# A Minibinder Against the Glutaredoxin Domain-Containing Protein from Kyrpidia

Target, the glutaredoxin domain-containing protein: MSYSVAVKDERPRVTLYTSSFCGKCRFAREFLNRLGIPFEEVPVYTPGVVEELLSRTGMMAAPTLRVGQDYVTGYDPGRFTLALIKNGWIEDKEDD

Starting binder, 87 residues: SEEEARRKILLPVILFVYKEVDEKFEELMRKVKREGRDESKYRGLLSSMIKRKLNAMIEKFKRGELTVEEAFEFKRDILRDMDRIVP

Computed backbone of the complex, before any changes:
């Protein structure tokens, strides 16, 4: 209690679920890094994660991107982008 | 319910299978690198086999057809095939 906590970023957290034997996880990682998106990387074999992924996505896929309450199974940069736009991480610039 | 209880027993077993496979994968990839073998080739071969067999196990689990004994059989078969791919 000796100091105030600064106001935190209100944008939903980004989690990338991975495994070491995941061939496309490198691409997902590189995609997020190029956009400057901070994310937590969590192994799919983490306790609680197996149940989470099966209940929310119906599969144990890696990579799986979670942005807030949205899940994208598999590496799909178009769907990654849409989830990030929906959750305020990327601006949608296609108004023209 | 009886099905919920069965799933609660199986989820930790599935986690254990994934963890054992992951640890073995890392071990074999360290060996591939140490021995100067083609990392991209072996990563691809291992990843393809591992994902196919783990997905098969998960599909049986989703259908309510996976037993604990079968999950351990999946683990044993995957680990054996990994050793055969990276002798």
């Amino acid at each position: 209690m000796s100091y105030s906590v600064a106001v935190k970023d209100e944008r939903p957290r980004v989690t990338l679920y991975t495994s070491s034997f995941c061939g496309k996880c490198r691409f997902a990682r590189e995609f997020l890094n190029r956009l400057g998106i901070p994310f937590e990387e969590v192994p799919v074999y983490t306790p609680g994660v197996v149940e989470e992924l099966l209940s929310r996505t119906g599969m144990m896929a890696a990579p799986t991107l979670r942005v807030g309450q949205d899940y994208v199974t598999g590496y799909d940069p178009g769907r990654f982008t849409l989830a990030l736009i929906k959750n305020g991480w990327i601006e949608d610039k296609e108004d023209d | 319910s009886e099905e919920e209880a069965r799933r609660k027993i199986l989820l930790p077993v599935i986690l254990f299978v994934y963890k054992e496979v992951d640890e073995k994968f890392e071990e074999l990839m360290r060996k591939v690198k140490r021995e100067g073998r083609d990392e991209s080739k072996y990563r691809g071969l291992l990843s393809s086999m591992i994902k196919r067999k783990l997905n098969a196990m998960i599909e049986k689990f989703k259908r309510g057809e996976l037993t604990v004994e079968e999950a351990f059989e999946f683990k044993r078969d995957i680990l054996r095939d990994m050793d055969r791919i990276v002798p």

Every structure and every outcome below is a structure prediction model's opinion of the interface; none of it was measured in a lab.

## Step 1: L11Q, I14S, F25M, F61M

Four swaps go into the starting design, the first parent. Three are on the binder's helix 1: L11 rests on the target's E51, I14 makes slight contact with V50, and F25 covers S20 and F21. The fourth, F61 on helix 2, sits against the target's L54. Consider the set together, which is predicted to worsen binding by a large margin. The parent stays as it was.

The model no longer places the binder reliably, so there are no new contacts to read. A likely reason is that Q11 and S14 put polar groups where greasy ones had been, but the four swaps can't be separated.

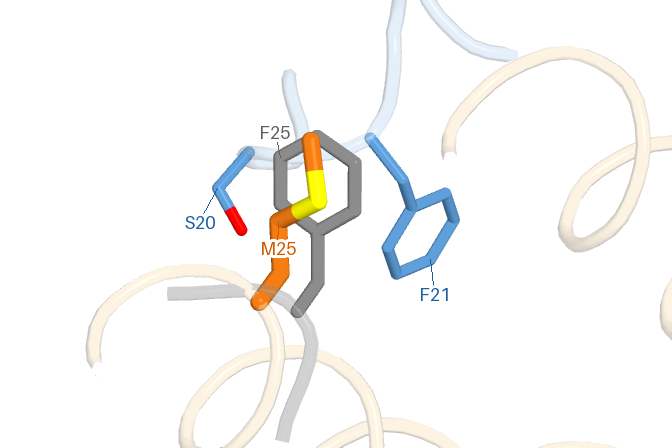
Close-up of F25M, with the old side chain in gray, the new one in orange and the target's S20 and F21 in blue. Each close-up shows one of several predicted models, with close polar atoms joined by dashes; only those that persist from model to model count as bonds in the text.

## Step 2: D83E

D83 lies on helix 3 of the binder and has no steady contact with the target. D83E is worth a look, because it isn't predicted to move binding to the target. The parent is kept.

E83 makes no steady contact either. The swap keeps the negative charge and adds a little length, away from the interface, so a flat result is what one would expect.

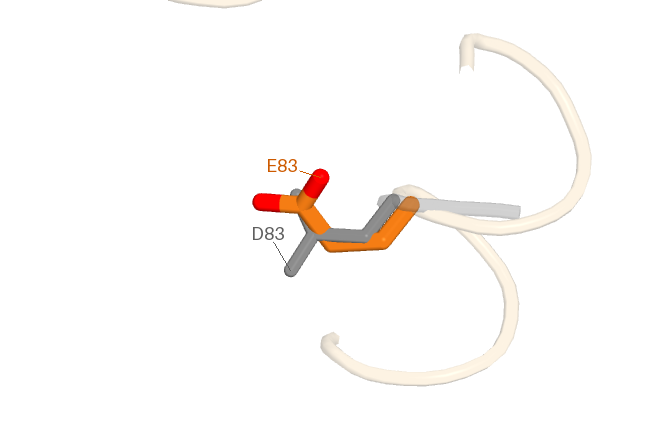
Close-up of D83E on helix 3, where no target residue is close enough to be drawn.

## Step 3: Y18T

Y18 is near the middle of helix 1, and its ring touches three target residues: F21, V44 and M60. Introduced into the parent on its own, Y18T produces a predicted loss in binding, a plain one, and isn't carried forward.

The model can't settle on a placement for the changed binder. Threonine is much smaller than tyrosine and has no ring, so it probably can't fill the space between those three residues. Because this is a single swap, the loss belongs to position 18.

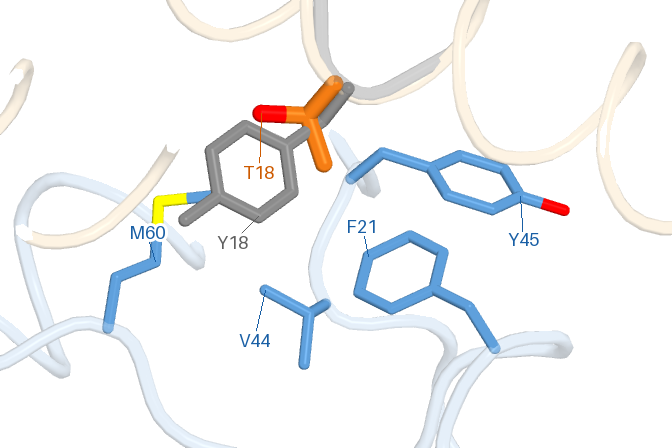
Close-up of Y18T, with the target's F21, V44, Y45 and M60.

## Step 4: A5E, L11A, E26N, K51Q

A5, early in helix 1, touches nothing on the target. L11 rests on E51, E26 lies against S20, and K51 on helix 2 only grazes F21. With all four swapped, binding is predicted to hold steady versus the parent, which stays in place.

E5 still reaches nothing. A11 keeps its contact with the target's E51, N26 now hydrogen-bonds to S20, and Q51 makes light contact with F21, G23 and A62. The new contacts are modest, which fits a flat result, though small effects could be canceling out within the group.

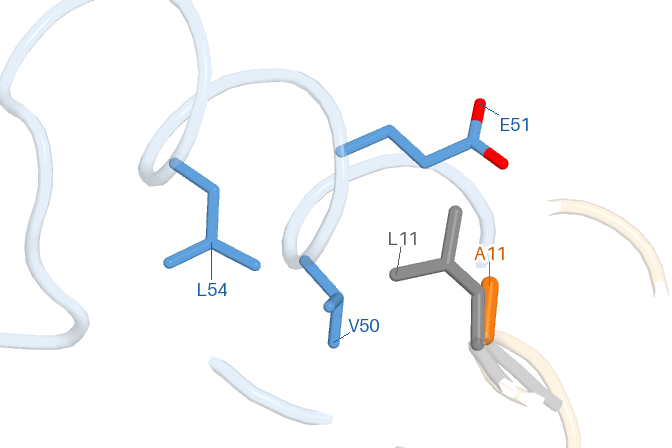
Close-up of L11A, with the target's V50, E51 and L54.

## Step 5: L15V, F25T, K60R, F61I

L15, on helix 1, spreads over the target's Y45, T46, P47 and V50. F25 covers S20 and F21, F61 sits against L54, and K60 on helix 2 has no steady contact. Consider these four swaps, which together are predicted to improve binding. All four are carried forward into the new parent.

V15 keeps P47 and V50, T25 still covers S20 and F21, and R60 remains free of the target. I61 loses steady contact with L54. Elsewhere, I14 now rests on V50, Y18 adds Y45, and D22 sits against S20. The smaller V15 may let helix 1 settle closer, but no single swap can claim the gain.

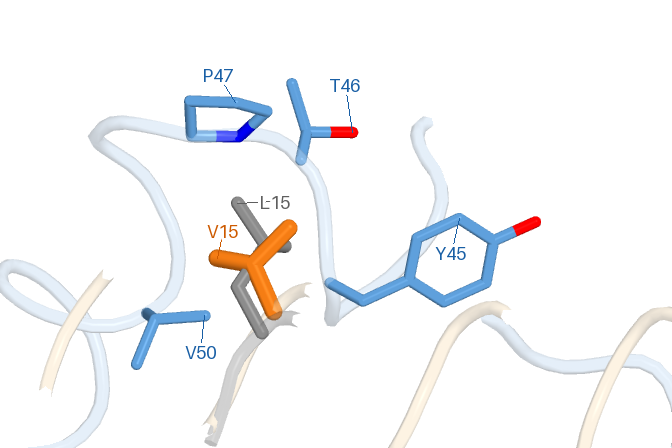
Close-up of L15V, with the target's Y45, T46, P47 and V50.

## Step 6: T25F

T25, on helix 1 of the new parent, lies against the target's S20 and F21. T25F restores the starting residue there, and it is worth a look, because by prediction it doesn't shift binding to the target. The parent keeps T25.

F25 covers the same two residues. Meanwhile D22 gives up its contact with S20, and R43 loses a hydrogen bond to the backbone of S20. The larger ring probably brings more greasy surface, with those losses offsetting it.

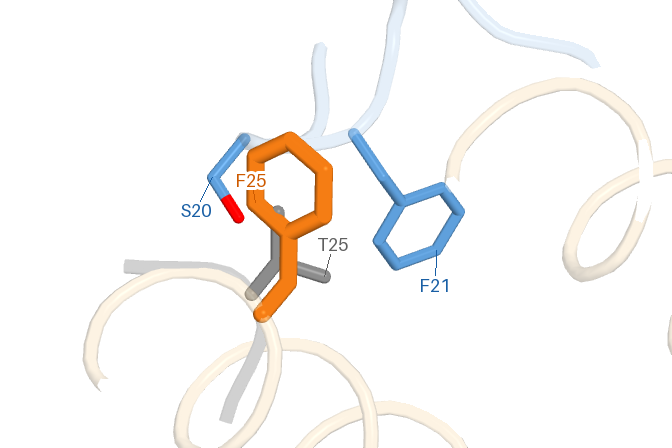
Close-up of T25F, with the target's S20 and F21.

## Step 7: P12R, R43F, D81A

R43, on helix 2, hydrogen-bonds to the backbone of the target's S20. P12 on helix 1 and D81 on helix 3 have no steady contact. Introduced into the parent, the three swaps produce a predicted gain in binding, and all of them are carried forward.

F43 trades its hydrogen bond for contact with F21, C22 and G23, while R12 and A81 still touch nothing. An aromatic ring beside the target's own F21 is a plausible source of the gain, since F43 is the only one of the three at the interface. The other two weren't tested apart from it.

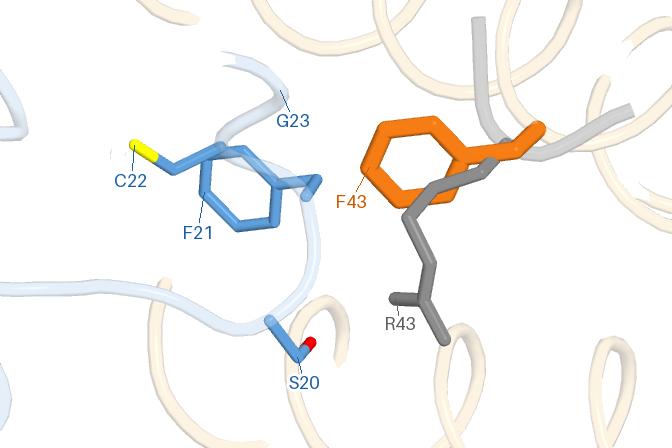
Close-up of R43F, with the target's S20, F21, C22 and G23.

## Step 8: T25H

Position 25 comes up again, with T25 still against the target's S20 and F21. With T25H, binding is predicted to hold steady versus the parent, so T25 remains.

H25 hydrogen-bonds to S20, through both that residue's backbone and its side chain, and rests on F21. The added polar contacts bring no predicted benefit. Threonine, phenylalanine and histidine all reach this patch, which suggests the position is tolerant.

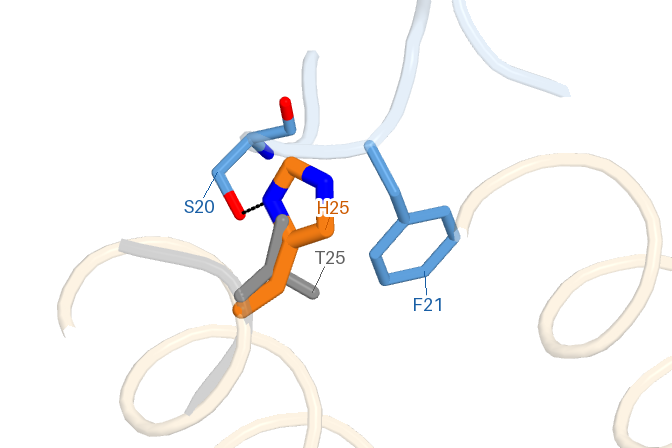
Close-up of T25H, with the target's S20 and F21.

## Step 9: Y18F, D22L, S47F, L54Y

These swaps fall on four contact residues. Y18 touches the target's F21, V44, Y45 and M60. D22, also on helix 1, lies against S20 and Y45 and hydrogen-bonds to S20 through both its side chain and its own backbone. On helix 2, S47 hydrogen-bonds to the backbone of F21, and L54 rests on F21. Consider the four together, which are predicted to worsen binding severely. None is kept.

No dependable placement survives. D22L removes a charged, hydrogen-bonding side chain and S47F a polar one, which probably matters around S20 and F21. The loss can't be pinned on either.

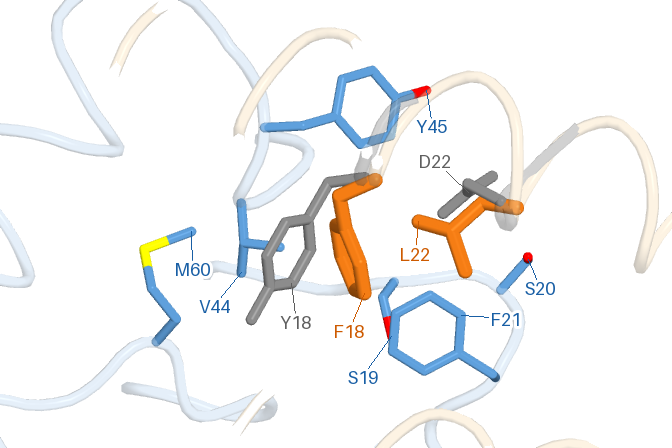
Close-up of D22L and Y18F, laid onto the earlier design's pose, with the target's S19, S20, F21, V44, Y45 and M60.

## Step 10: L11Y, T25F, K51N, I61F

L11 rests on the target's E51, T25 on S20 and F21, and K51 grazes F21. I61 has no steady contact. This group is worth a look, because it is predicted to improve binding to the target. All four swaps enter the new parent.

Y11 touches both E51 and L54, F25 holds S20 and F21, N51 now rests on F21, and F61 regains L54. In exchange, V21 loses F21, and D22 loses its contact with S20 and its backbone hydrogen bond there. More aromatic surface over L54 is a reasonable explanation, shared between Y11 and F61. T25F alone was neutral in the earlier parent.

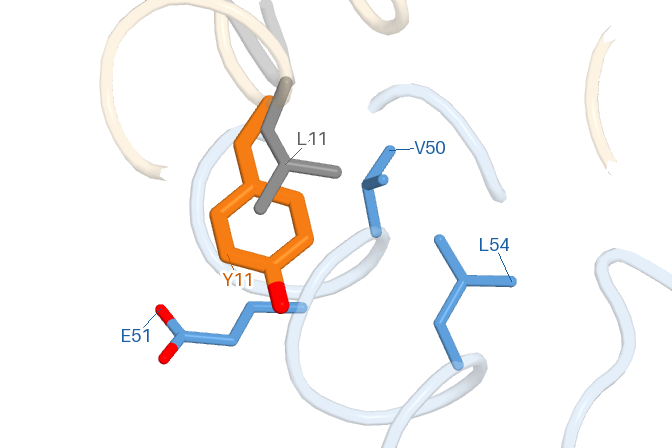
Close-up of L11Y, with the target's V50, E51 and L54.

## Step 11: Y11T, E26S, L54W, K62L

Y11 covers the target's E51 and L54, E26 lies against S20, and L54 on helix 2 rests on F21. K62, further along helix 2, touches G58 and hydrogen-bonds to its backbone. Introduced into the parent, these swaps produce a predicted loss in binding, and the parent stands.

The binder shifts. T11 touches only V50, S26 loses S20, and L62 has just light contact with L54, G58 and M60. W54 reaches both F21 and Y45, with a hydrogen bond to Y45. Bulky W54 may push the helix out of place, but the other swaps also give up contacts.

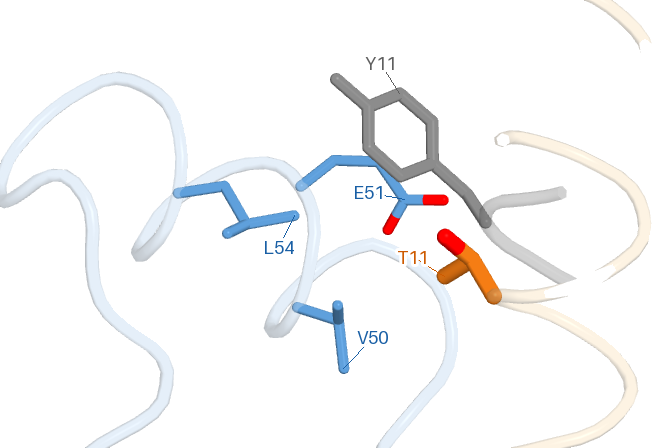
Close-up of Y11T, with the target's V50, E51 and L54.

## Step 12: K62L

One swap from the previous group is now tried alone. K62 still touches the target's G58 and hydrogen-bonds to its backbone. With K62L, binding is predicted to stay level with the parent, which keeps K62.

L62 has only light contact with L54 and G58. Losing the hydrogen bond costs little here, perhaps because leucine's greasy surface makes up for it. K62L by itself therefore doesn't account for the previous loss.

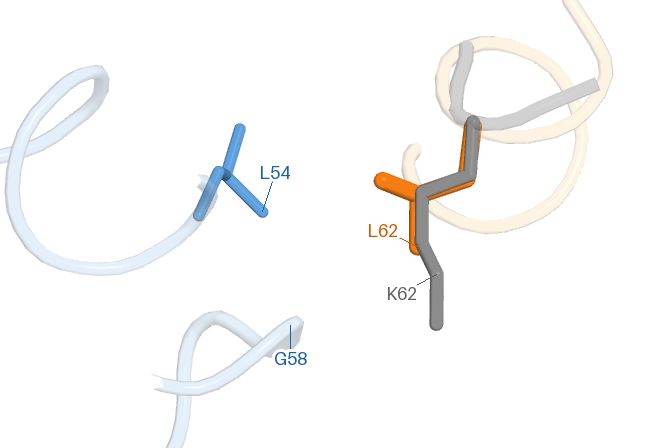
Close-up of K62L, with the target's L54 and G58.

## Step 13: Y11W, I50K, L54Q, K62S

Y11 covers the target's E51 and L54. I50 and L54, both on the binder's helix 2, rest on F21, and K62 holds G58. Consider this set, which is predicted to worsen binding by a wide margin. It is dropped.

The binder moves to a different site. W11 meets T81 and I90 and hydrogen-bonds to the backbone of E91. K50 forms a salt bridge with D76 but sits near the like-charged R79. Q54 has faint contact with D76 and G78, and S62 touches nothing steadily. Replacing I50 and L54 with polar residues probably strips the greasy cover from F21, though Y11W is mixed in.

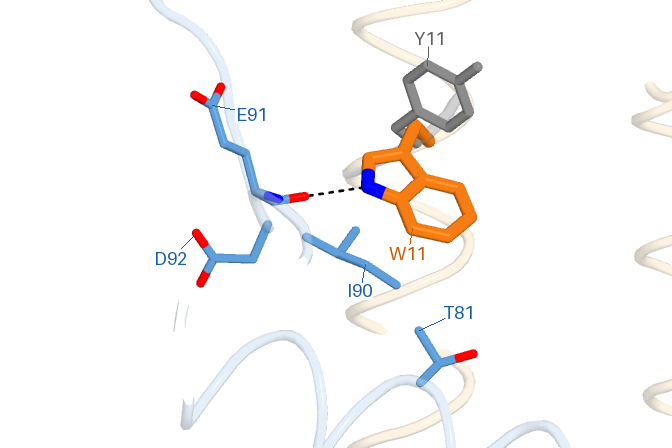
Close-up of Y11W, with the old binder laid onto the new pose and the target's T81, I90, E91 and D92.

## Step 14: V15T

V15, on helix 1, rests on the target's Y45 and V50. Made alone, V15T is worth a look, because it is predicted to improve binding to the target by a large margin. It becomes part of the new parent.

T15 keeps Y45 but gives up V50. Elsewhere, V21 regains F21 and D22 regains S20, while D22 loses a hydrogen bond to Y45 and K62 loses some contact with G58. Threonine is close to valine in size but more polar, which may suit the spot beside Y45. The contacts alone don't explain so large a gain.

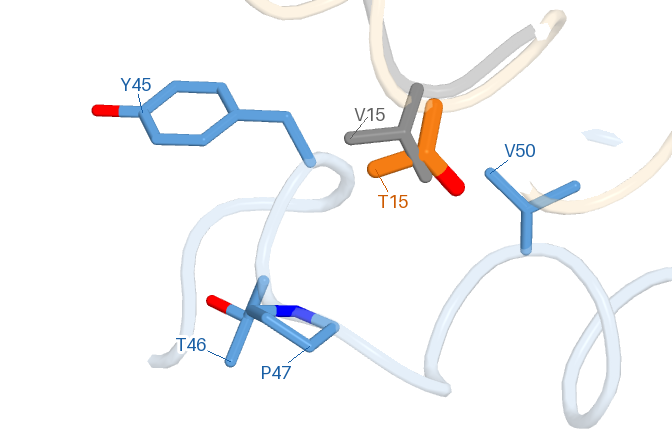
Close-up of V15T, with the target's Y45, T46, P47 and V50.

## Step 15: T15F

The same position is swapped again, with T15 resting on the target's Y45. Introduced into the parent, T15F produces a plain predicted loss in binding and isn't kept.

F15 touches more of the target: Y45, T46 and P47. Y11 also reaches V50, D22 hydrogen-bonds to Y45, and N51 hydrogen-bonds to the backbone of F21. But V21 loses F21, D22 loses its contact with S20, and K62 loses its hydrogen bond to G58. The bulky ring probably disturbs neighbors that matter more than its own contacts.

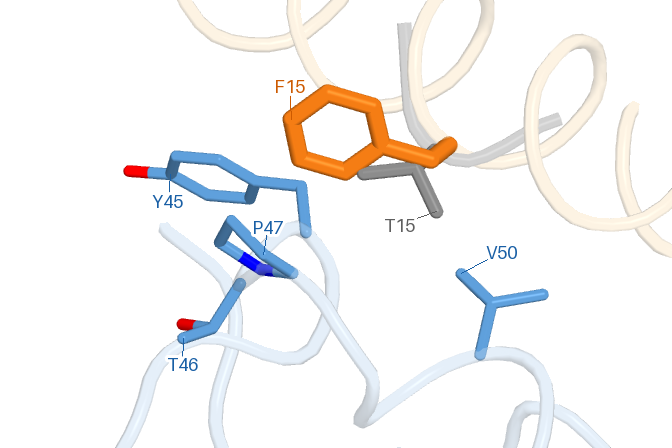
Close-up of T15F, with the target's Y45, T46, P47 and V50.

## Step 16: K19F, V21D, F43L, K62L

On helix 1, K19 rests on the target's Y45 and V21 on F21. On helix 2, F43 covers F21, C22 and G23, and K62 hydrogen-bonds to the backbone of G58. With all four swapped, binding is predicted to deteriorate sharply versus the parent, which is unchanged.

The model finds no placement it trusts. V21D sets a negative charge where a greasy side chain met F21, a likely problem, and F43L removes an aromatic ring from the same area. K62L was neutral alone in an earlier parent, but the other three swaps remain entangled.

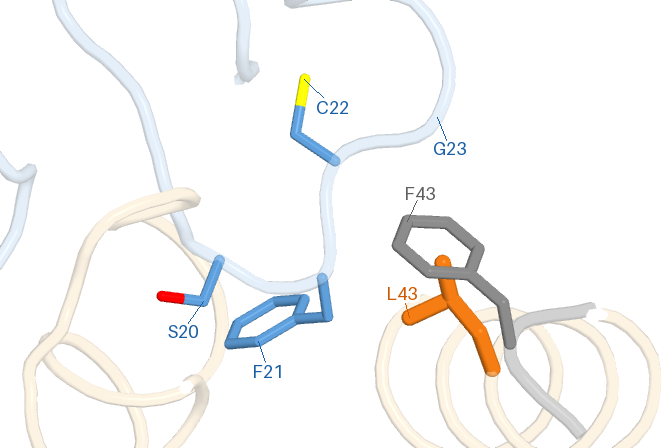
Close-up of F43L, laid onto the earlier design's pose, with the target's S20, F21, C22 and G23.

## The best design

The overall best is the parent from step 14, predicted to bind far better than the start. It differs by L11Y, P12R, L15T, R43F, K51N, K60R and D81A; positions 25 and 61 are phenylalanine again.

Final binder: SEEEARRKILYRVITFVYKEVDEKFEELMRKVKREGRDESKYFGLLSSMINRKLNAMIERFKRGELTVEEAFEFKRDILRAMDRIVP

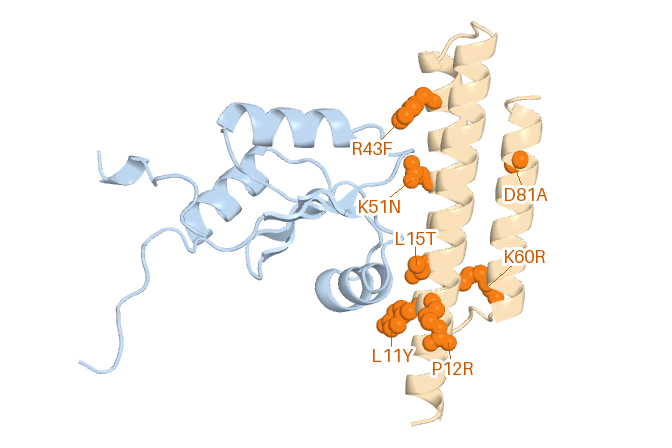
The whole final complex, with the target in pale blue, the binder in pale orange and the side chains that differ from the start as orange spheres.

## What this target wants from a binder

The predictions favor a greasy grip on the target's F21. V21, F25, F43, I50 and L54 all rest on it, as does Y18, which also reaches V44 and M60. Y18 needs its bulk: threonine there loses binding by itself. Position 25 is forgiving, while polar or charged swaps at 21, 50 and 54 appear only in groups that fail.

Beside that patch, D22 and E26 supply polar contacts to S20, and D22 is best left acidic, though its one replacement came within a group. At the target's helix, Y11 and F61 cover L54, and Y11 also touches E51, where K8 adds a salt bridge. Tyrosine at 11 arrived in a winning group; threonine and tryptophan there came in losing ones.

Position 15 gives the clearest lesson. Beside Y45, the predictions favor a small, slightly polar threonine over valine, and reject phenylalanine despite its extra contacts. K62 can become leucine at little predicted cost. Avoid bulk at 15, avoid shrinking Y18, and be wary of changing several contact residues at once.